Changing a nanobody against a PrcB family protein

The target is a protease complex subunit PrcB family protein from a Rhodospirillaceae bacterium, possibly a single domain of it: MAEPVGTSPQVAQATPMTGPVPRIDDRFTWSGQQSAAFNDMFVTAREERGWRLLWQLVGEDPPGPLPEEAMAVAVFLGARPTAGYQVTITDVLESPDEITVQYRETPPAPGATTAQILTAPYVVELVPLSSLPVSFDTDG

The starting binder is a nanobody: QVQLVESGGGLVQAEGSLRLSCLVSGDLINVYLMGWYRQAPGKQREFVARIDDGGDTKYADSVRGRFTISKDNSKKTLYLQMGSLQPEDTAVYYCRLDDFVQYWGQGTQVTVSS

Predicted complex (target, then binder):
């Protein structure tokens, strides 16, 4: 299992973000295996320009304008050798000093039949707008 | 292609001082904050210090009063002045920069001997 990127000391005091999750067409998360971003990266977009740049990294048109009082967090895993790798955001936590996005990479099961193509998995999620710094940690 | 390059690490005796530097290169959109993290062998990476675009700072409790974060925007450089170093401060120190994309340096080793 890959070493975690890092754990913020504030995670132990964090609680799930409260309030309504911002949505576009009733969705708040998008994911796939074929983004245009072949390097691993973590993205936070707090306004429309960043939102549009985020979707350029995905390689698709945005699903709509960034909702008012929303921001997007995203994880791009970078290149993977086959299909079957997934990334999910498992939790988004708030403490007085930061927002922590927890994510998990799930590789294909050992022995699974997968397409032998280069992929670039990603996940994008809307959360309530915050000026706090965002940290990205694995939850496993 | 933003790059962060740390320097200034090394071997130092307890109670000594070091100054770490992080040189930022490449095209940035809107930097929100910069910071330092460290990872000791067998441990998870932990927060050390950060400074936001307004100059406000925050420190981990374990380093407050001993370490000072600062930046020089004209030189595109983040600093960590480390004083009163102890063996427990031994770690690889990483620079972090939050622009639209979050960037990390490759790290610089700090070793504090007794």
């Amino acid at each position: 299992m890959a070493e975690p990127v890092g754990t913020s000391p504030q995670v132990a005091q964090a609680t799930p973000m409260t309030g309504p999750v911002p949505r576009i067409d009733d969705r708040f998360t998008w994911s796939g295996q074929q983004s245009a971003a072949f390097n691993d990266m973590f993205v936070t977009a707090r306004e429309e320009r960043g939102w549009r740049l985020l979707w350029q990294l995905v390689g698709e048109d945005p699903p709509g304008p960034l909702p008012e009082e929303a921001m997007a967090v995203a994880v791009f895993l970078g290149a993977r050798p086959t299909a079957g790798y997934q990334v999910t955001i498992t939790d988004v936590l708030e403490s007085p000093d930061e927002i922590t996005v927890q994510y998990r990479e799930t590789p294909p099961a050992p022995g699974a039949t997968t397409a032998q193509i280069l992929t670039a998995p990603y996940v994008v999620e809307l959360v309530p707008l915050s000026s706090l710094p965002v940290s990205f940690d694995t939850d496993g | 292609q933003v790059q962060l390059v740390e320097s200034g690490g090394g071997l130092v005796q307890a109670e000594g001082s070091l100054r770490l530097s992080c040189l930022v290169s490449g095209d940035l959109i809107n930097v929100y904050l910069m910071g330092w993290y460290r990872q000791a062998p067998g441990k998870q990476r932990e927060f050390v210090a950060r400074i936001d675009d307004g100059g406000d700072t925050k420190y981990a409790d374990s380093v407050r009063g001993r370490f000072t974060i600062s930046k020089d925007n004209s030189k595109k450089t983040l600093y960590l002045q480390m004083g009163s170093l102890q063996p427990e401060d031994t770690a690889v120190y990483y620079c972090r920069l939050d622009d639209f994309v979050q960037y990390w340096g490759q790290g610089t080793q700090v070793t504090v001997s007794s």

The binder's CDR3 pairs backbone to backbone with a target strand at F42 and T44 and reaches a neighbouring helix. It also meets a second target strand at V134 and S135, while CDR1 and CDR2 touch target loops at P133 and D97.

All structures here are computed, and every effect comes from comparing predicted interfaces, with nothing measured. Numbering runs sequentially along each chain, not by an antibody scheme. Residues belong to the binder unless marked as the target's. Each trial is made on the best design so far, called the current lead, and compared with it.

1. Problem: Does R96G make a better or a worse binder? Solution: A far worse one, by prediction. In CDR3, R96 hydrogen-bonds to target S135 and the backbone of target V134. Glycine has no side chain to do this, which probably explains why no reliable bound structure emerges.

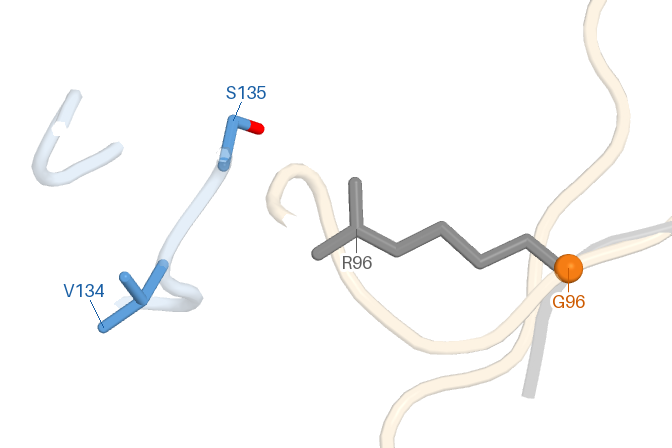
R96G overlaid on the lead's pose near target V134 and S135, with the old side chain gray, the new one orange and target residues blue. These views use one predicted model apiece and draw its polar contacts as dashes; the description keeps to bonds found in a majority of the models.

2. Problem: Does the variant with Y32P and R50N gain or lose affinity? Solution: It is predicted to lose a great deal, and its placement becomes uncertain. Y32 in CDR1 only grazes target R46 and E47, while R50 in CDR2 hydrogen-bonds to the backbone of target D97 and rests on target P133. Asparagine may fall short, or proline may distort CDR1; the pair cannot be separated.

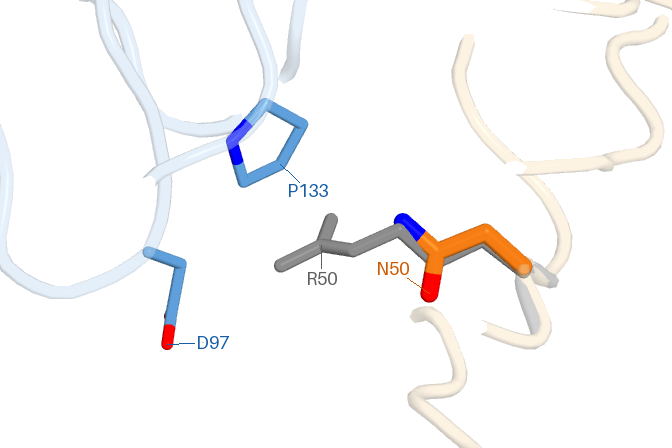
R50N overlaid on the lead's pose, with target D97 and P133.

3. Problem: Weaker or stronger: the binder with V101W? Solution: Much weaker in the model, with no dependable pose. V101 lies against target M41, between the CDR3 residues that pair with the target strand. Tryptophan plausibly disturbs this close fit.

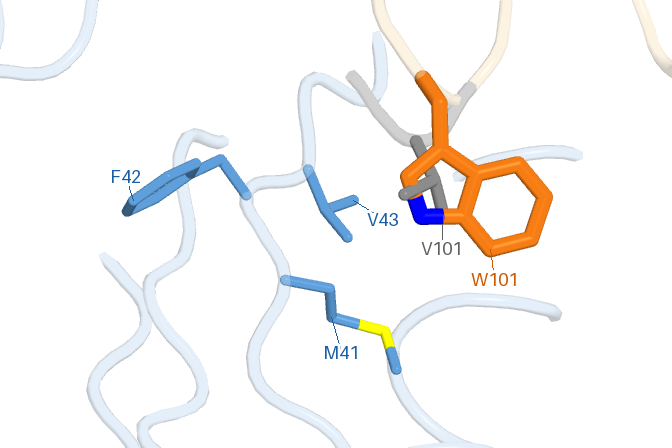
V101W beside target M41, F42 and V43.

4. Problem: What is the binding outcome of Q102F? Solution: A large predicted reduction. Q102 in CDR3 pairs with target F42 through the backbone, packs against it and hydrogen-bonds to the backbone of target V134. The variant has no trustworthy pose, perhaps because a rigid ring fits poorly where these strands meet.

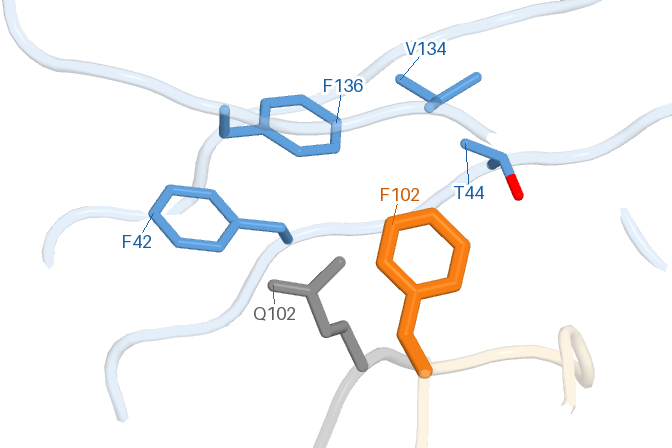
Q102F with target F42, T44, V134 and F136.

5. Problem: Could L33V with K58L boost binding? Solution: No, predicted binding falls, and the docking is uncertain. L33 in CDR1 covers target P133, and K58 in CDR2 forms a salt bridge with target D97. Valine shortens the first side chain and leucine removes the second's charge, so either could be responsible.

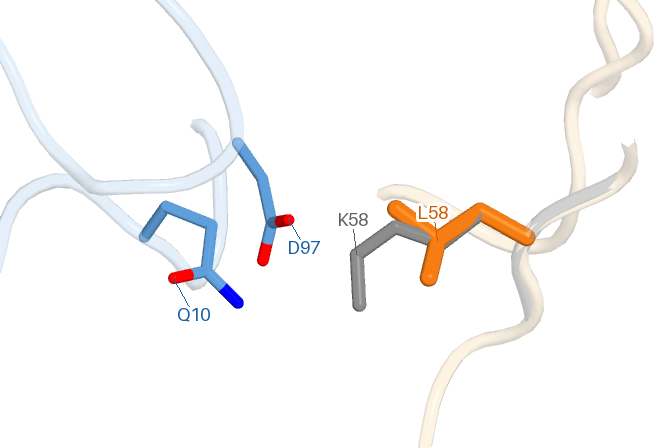
K58L overlaid on the lead's pose, with target Q10 and D97.

6. Problem: Do Y32L and V101R make the binder stick better? Solution: No, modelled binding is far worse, without a settled pose. Leucine replaces the ring near target R46, and a long, charged arginine replaces the valine against target M41. The latter looks an awkward match, but this trial isolates neither change.

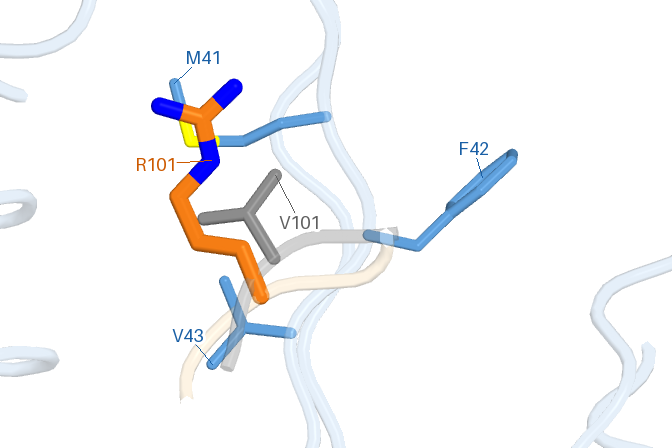
V101R beside target M41, F42 and V43.

7. Problem: Is the binder better or worse with Y32G? Solution: It is predicted to be far worse, and cannot be placed reliably. Y32's faint contact with target R46 and E47 does not explain so large a loss. Glycine may leave CDR1 too flexible.

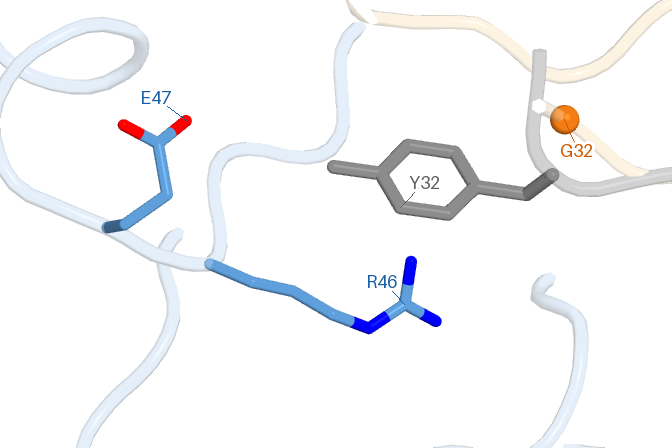
Y32G near target R46 and E47.

8. Problem: Do I29Y and D98E gain or lose affinity? Solution: Neither; predicted affinity is about the same. I29 in CDR1 only brushes target R49 and L53, whereas tyrosine packs on both and hydrogen-bonds to target E47 and the backbone of target G50. In CDR3, D98 skims target V134, while the longer glutamate forms a salt bridge with target R46. Y32 also gains contact with target S131. The cost of taking polar groups out of water may offset these additions, and the changes are not kept.

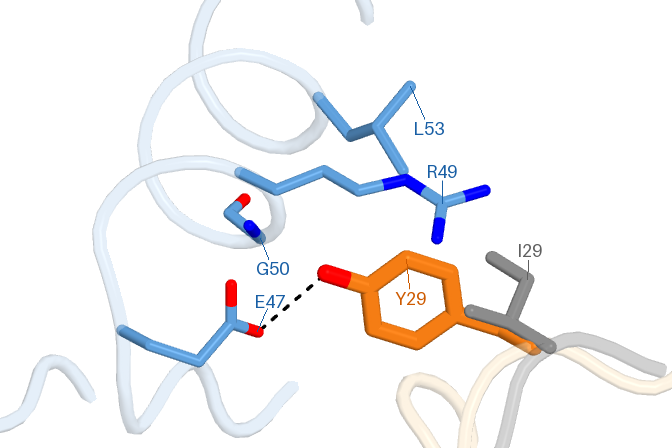
I29Y with target E47, R49, G50 and L53.

9. Problem: Weaker or stronger: the binder with Q102I? Solution: Neither, in the model, so the lead stays. Isoleucine keeps the backbone bond to target F42, gives up packing on it and the bond to target V134, and packs on target F136 instead. Glutamine's polar tip thus seems replaceable, and the trouble with phenylalanine is more likely one of shape.

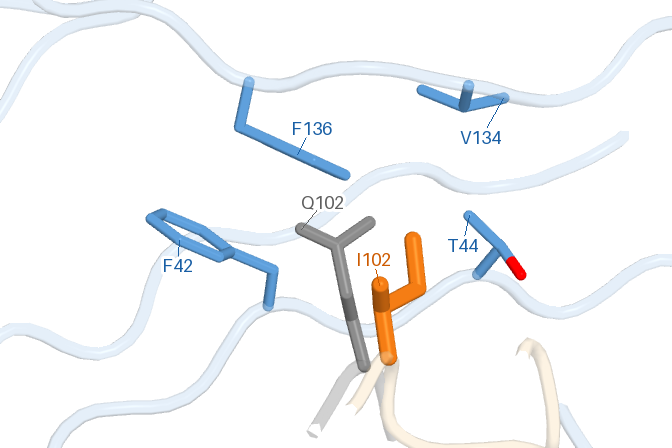
Q102I with target F42, T44, V134 and F136.

10. Problem: What does L33R do to binding? Solution: It brings a steep predicted drop and no credible pose. Leucine offers a nonpolar surface to the ring of target P133. Arginine brings a charge that is probably costly to bury there.

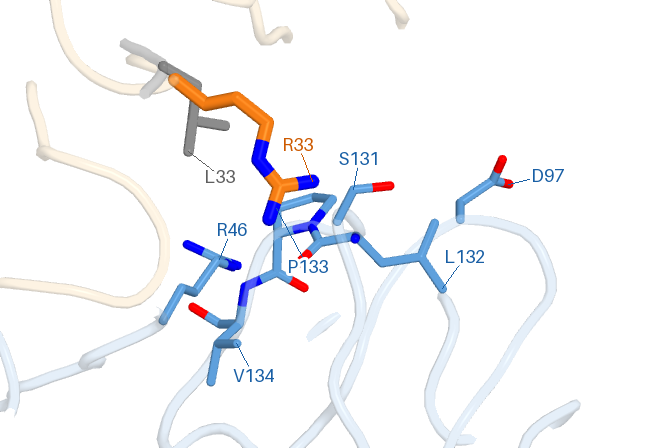
L33R overlaid on the lead's pose, with target R46, D97 and S131 to V134.

11. Problem: Could Y32K with F100L strengthen binding? Solution: Yes, the predicted gain is large, and this becomes the current lead. K32 packs on target R46, which tyrosine only grazed, despite their like charges. In CDR3, F100 lay against target V43, G50, L53, L54 and L57. Leucine loses the last two, adds target A45 and keeps the backbone bond to target T44. The smaller side chain may seat better between strand and helix, but this trial cannot divide the credit.

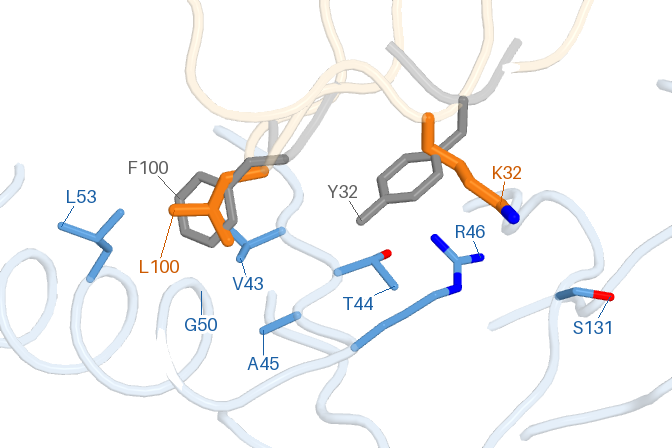
F100L and Y32K with target V43 to R46, G50, L53 and S131.

12. Problem: Does V101R alone make the binder stick better? Solution: No, it is expected to bind far worse. Arginine still lies against target M41, so no lost contact explains the fall. Together with the tryptophan result, this suggests that the position needs a compact, nonpolar side chain.

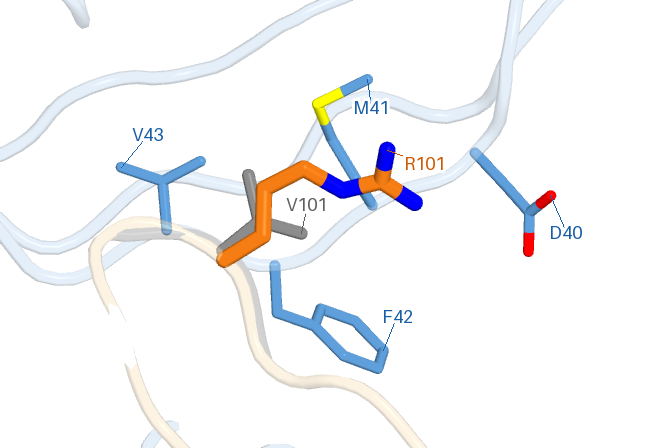
V101R with target D40, M41, F42 and V43.

13. Problem: Do L33P and R96H give a better or a worse binder? Solution: A far worse one, as computed, with no convincing pose. Proline replaces the leucine on target P133 and constrains CDR1, while histidine probably cannot match arginine's reach to the backbone of target V134. Either could account for the loss.

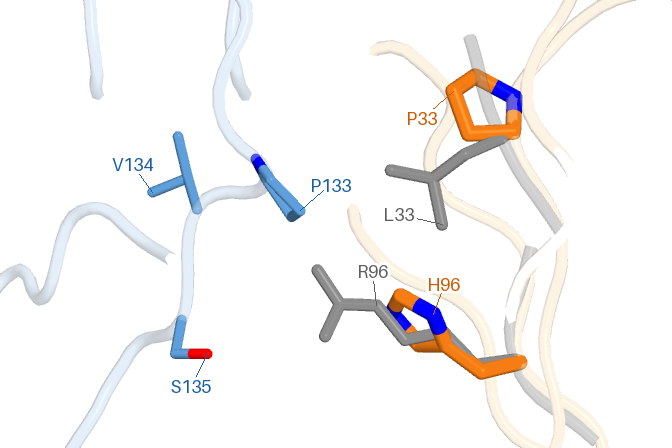
R96H and L33P overlaid on the lead's pose, with target P133, V134 and S135.

14. Problem: Does the variant with R96S and L100E gain or lose affinity? Solution: It loses heavily in the prediction, and its pose is unresolved. Serine is probably too short to bond with target V134, and glutamate brings a charge to the nonpolar patch around target V43, A45 and L53. Their separate costs are unknown.

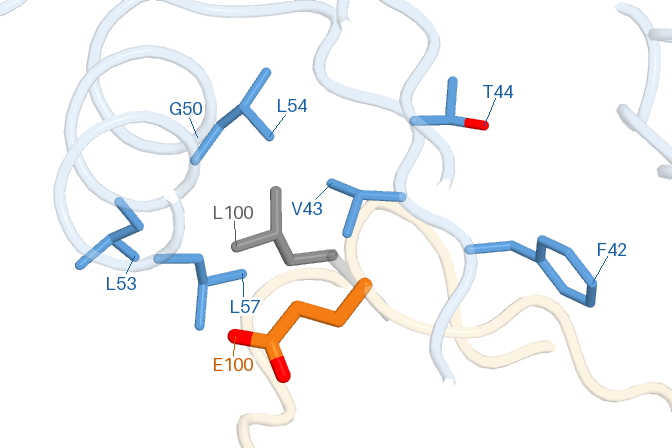
L100E with target F42, V43, T44, G50, L53, L54 and L57.

15. Problem: Weaker or stronger: the binder with L33F? Solution: Stronger, by prediction, and it becomes the current lead. Phenylalanine keeps leucine's contact with target P133 and extends to target L132, so a broader nonpolar face appears to suit this loop. Elsewhere, framework Q44 meets target S8, and R96 regains a hydrogen bond to target S135 that the previous lead lacks.

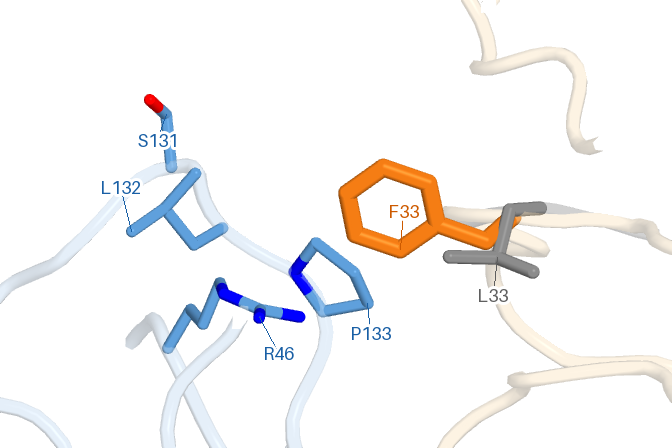
L33F with target R46, S131, L132 and P133.

16. Problem: What is the binding outcome of R96N? Solution: A large computed reduction. Arginine's bonds to target V134 and S135 vanish, and asparagine makes no lasting contact. Q102 gains packing on target F42 and F136, while Q44 leaves target S8. Polarity alone seems insufficient at position 96 without arginine's length.

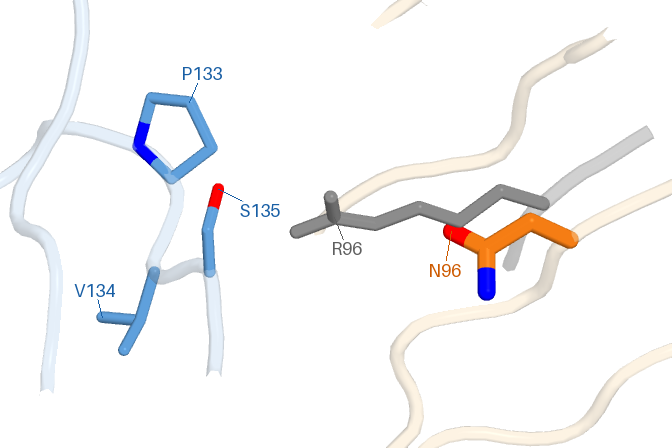
R96N near target P133, V134 and S135.

17. Problem: Could K32Y boost binding? Solution: No, restoring tyrosine lowers predicted binding. Both side chains pack on target R46, but R96 loses its bond to target S135, while W104 gains contact with target P4. This isolates a benefit of lysine in the current lead, although the local contacts do not show why.

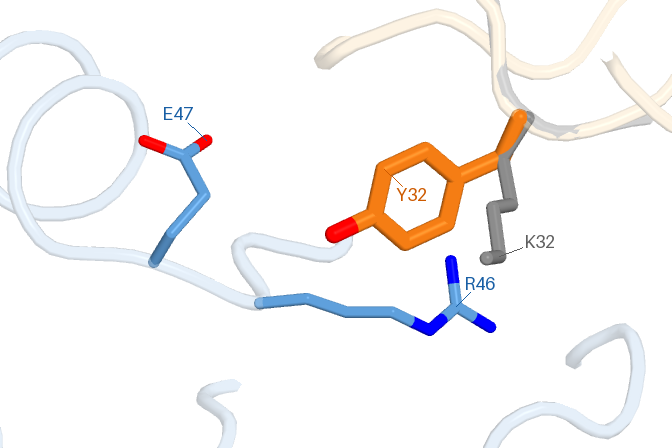
K32Y near target R46 and E47.

18. Problem: Do R96S and L100N make the binder stick better? Solution: No, predicted binding is far worse, and no firm pose is found. Serine removes the long side chain that bonds to target V134 and S135. Asparagine is about leucine's size but polar, a likely mismatch for target V43, A45 and L53. Neither change can be blamed alone.

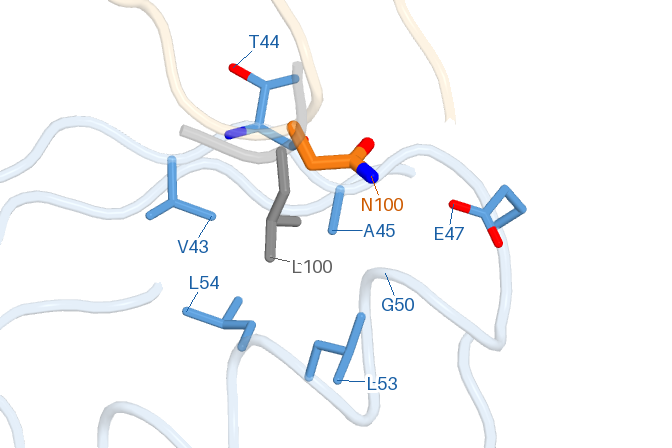
L100N overlaid on the lead's pose, with target V43, T44, A45, E47, G50, L53 and L54.

The best design carries Y32K, L33F and F100L. It is predicted to bind far better than the starting nanobody, and its interface is modelled with confidence.

Its sequence is: QVQLVESGGGLVQAEGSLRLSCLVSGDLINVKFMGWYRQAPGKQREFVARIDDGGDTKYADSVRGRFTISKDNSKKTLYLQMGSLQPEDTAVYYCRLDDLVQYWGQGTQVTVSS

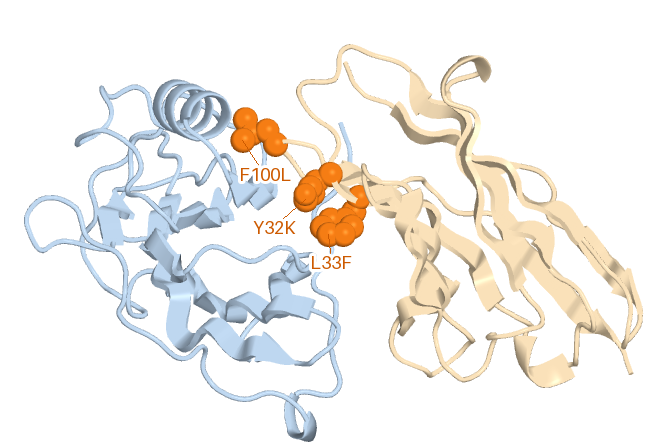
The final complex, with the target pale blue, the binder pale orange and side chains that differ from the start as orange spheres.

For this target, the predictions favor a CDR3 that pairs with the strand at target F42 and T44, with arginine at binder position 96 reaching target V134 and S135. Every variant lacking that arginine fares far worse. They favor compact valine at 101 against target M41, and glutamine or isoleucine at 102. Leucine at 100 appears to suit the nonpolar patch between strand and helix, though it is never tested alone.

In CDR1, they favor phenylalanine at 33 over target L132 and P133, and lysine at 32 beside target R46. In CDR2, R50 and K58 engage target D97 and seem worth keeping, although each is changed only as part of a pair.

The predictions argue against glycine at 32, arginine at 33, shorter side chains at 96, tryptophan or arginine at 101 and phenylalanine at 102. Less certainly, they disfavor proline in CDR1 and polar residues at 100. Extra contacts alone do not guarantee a predicted gain.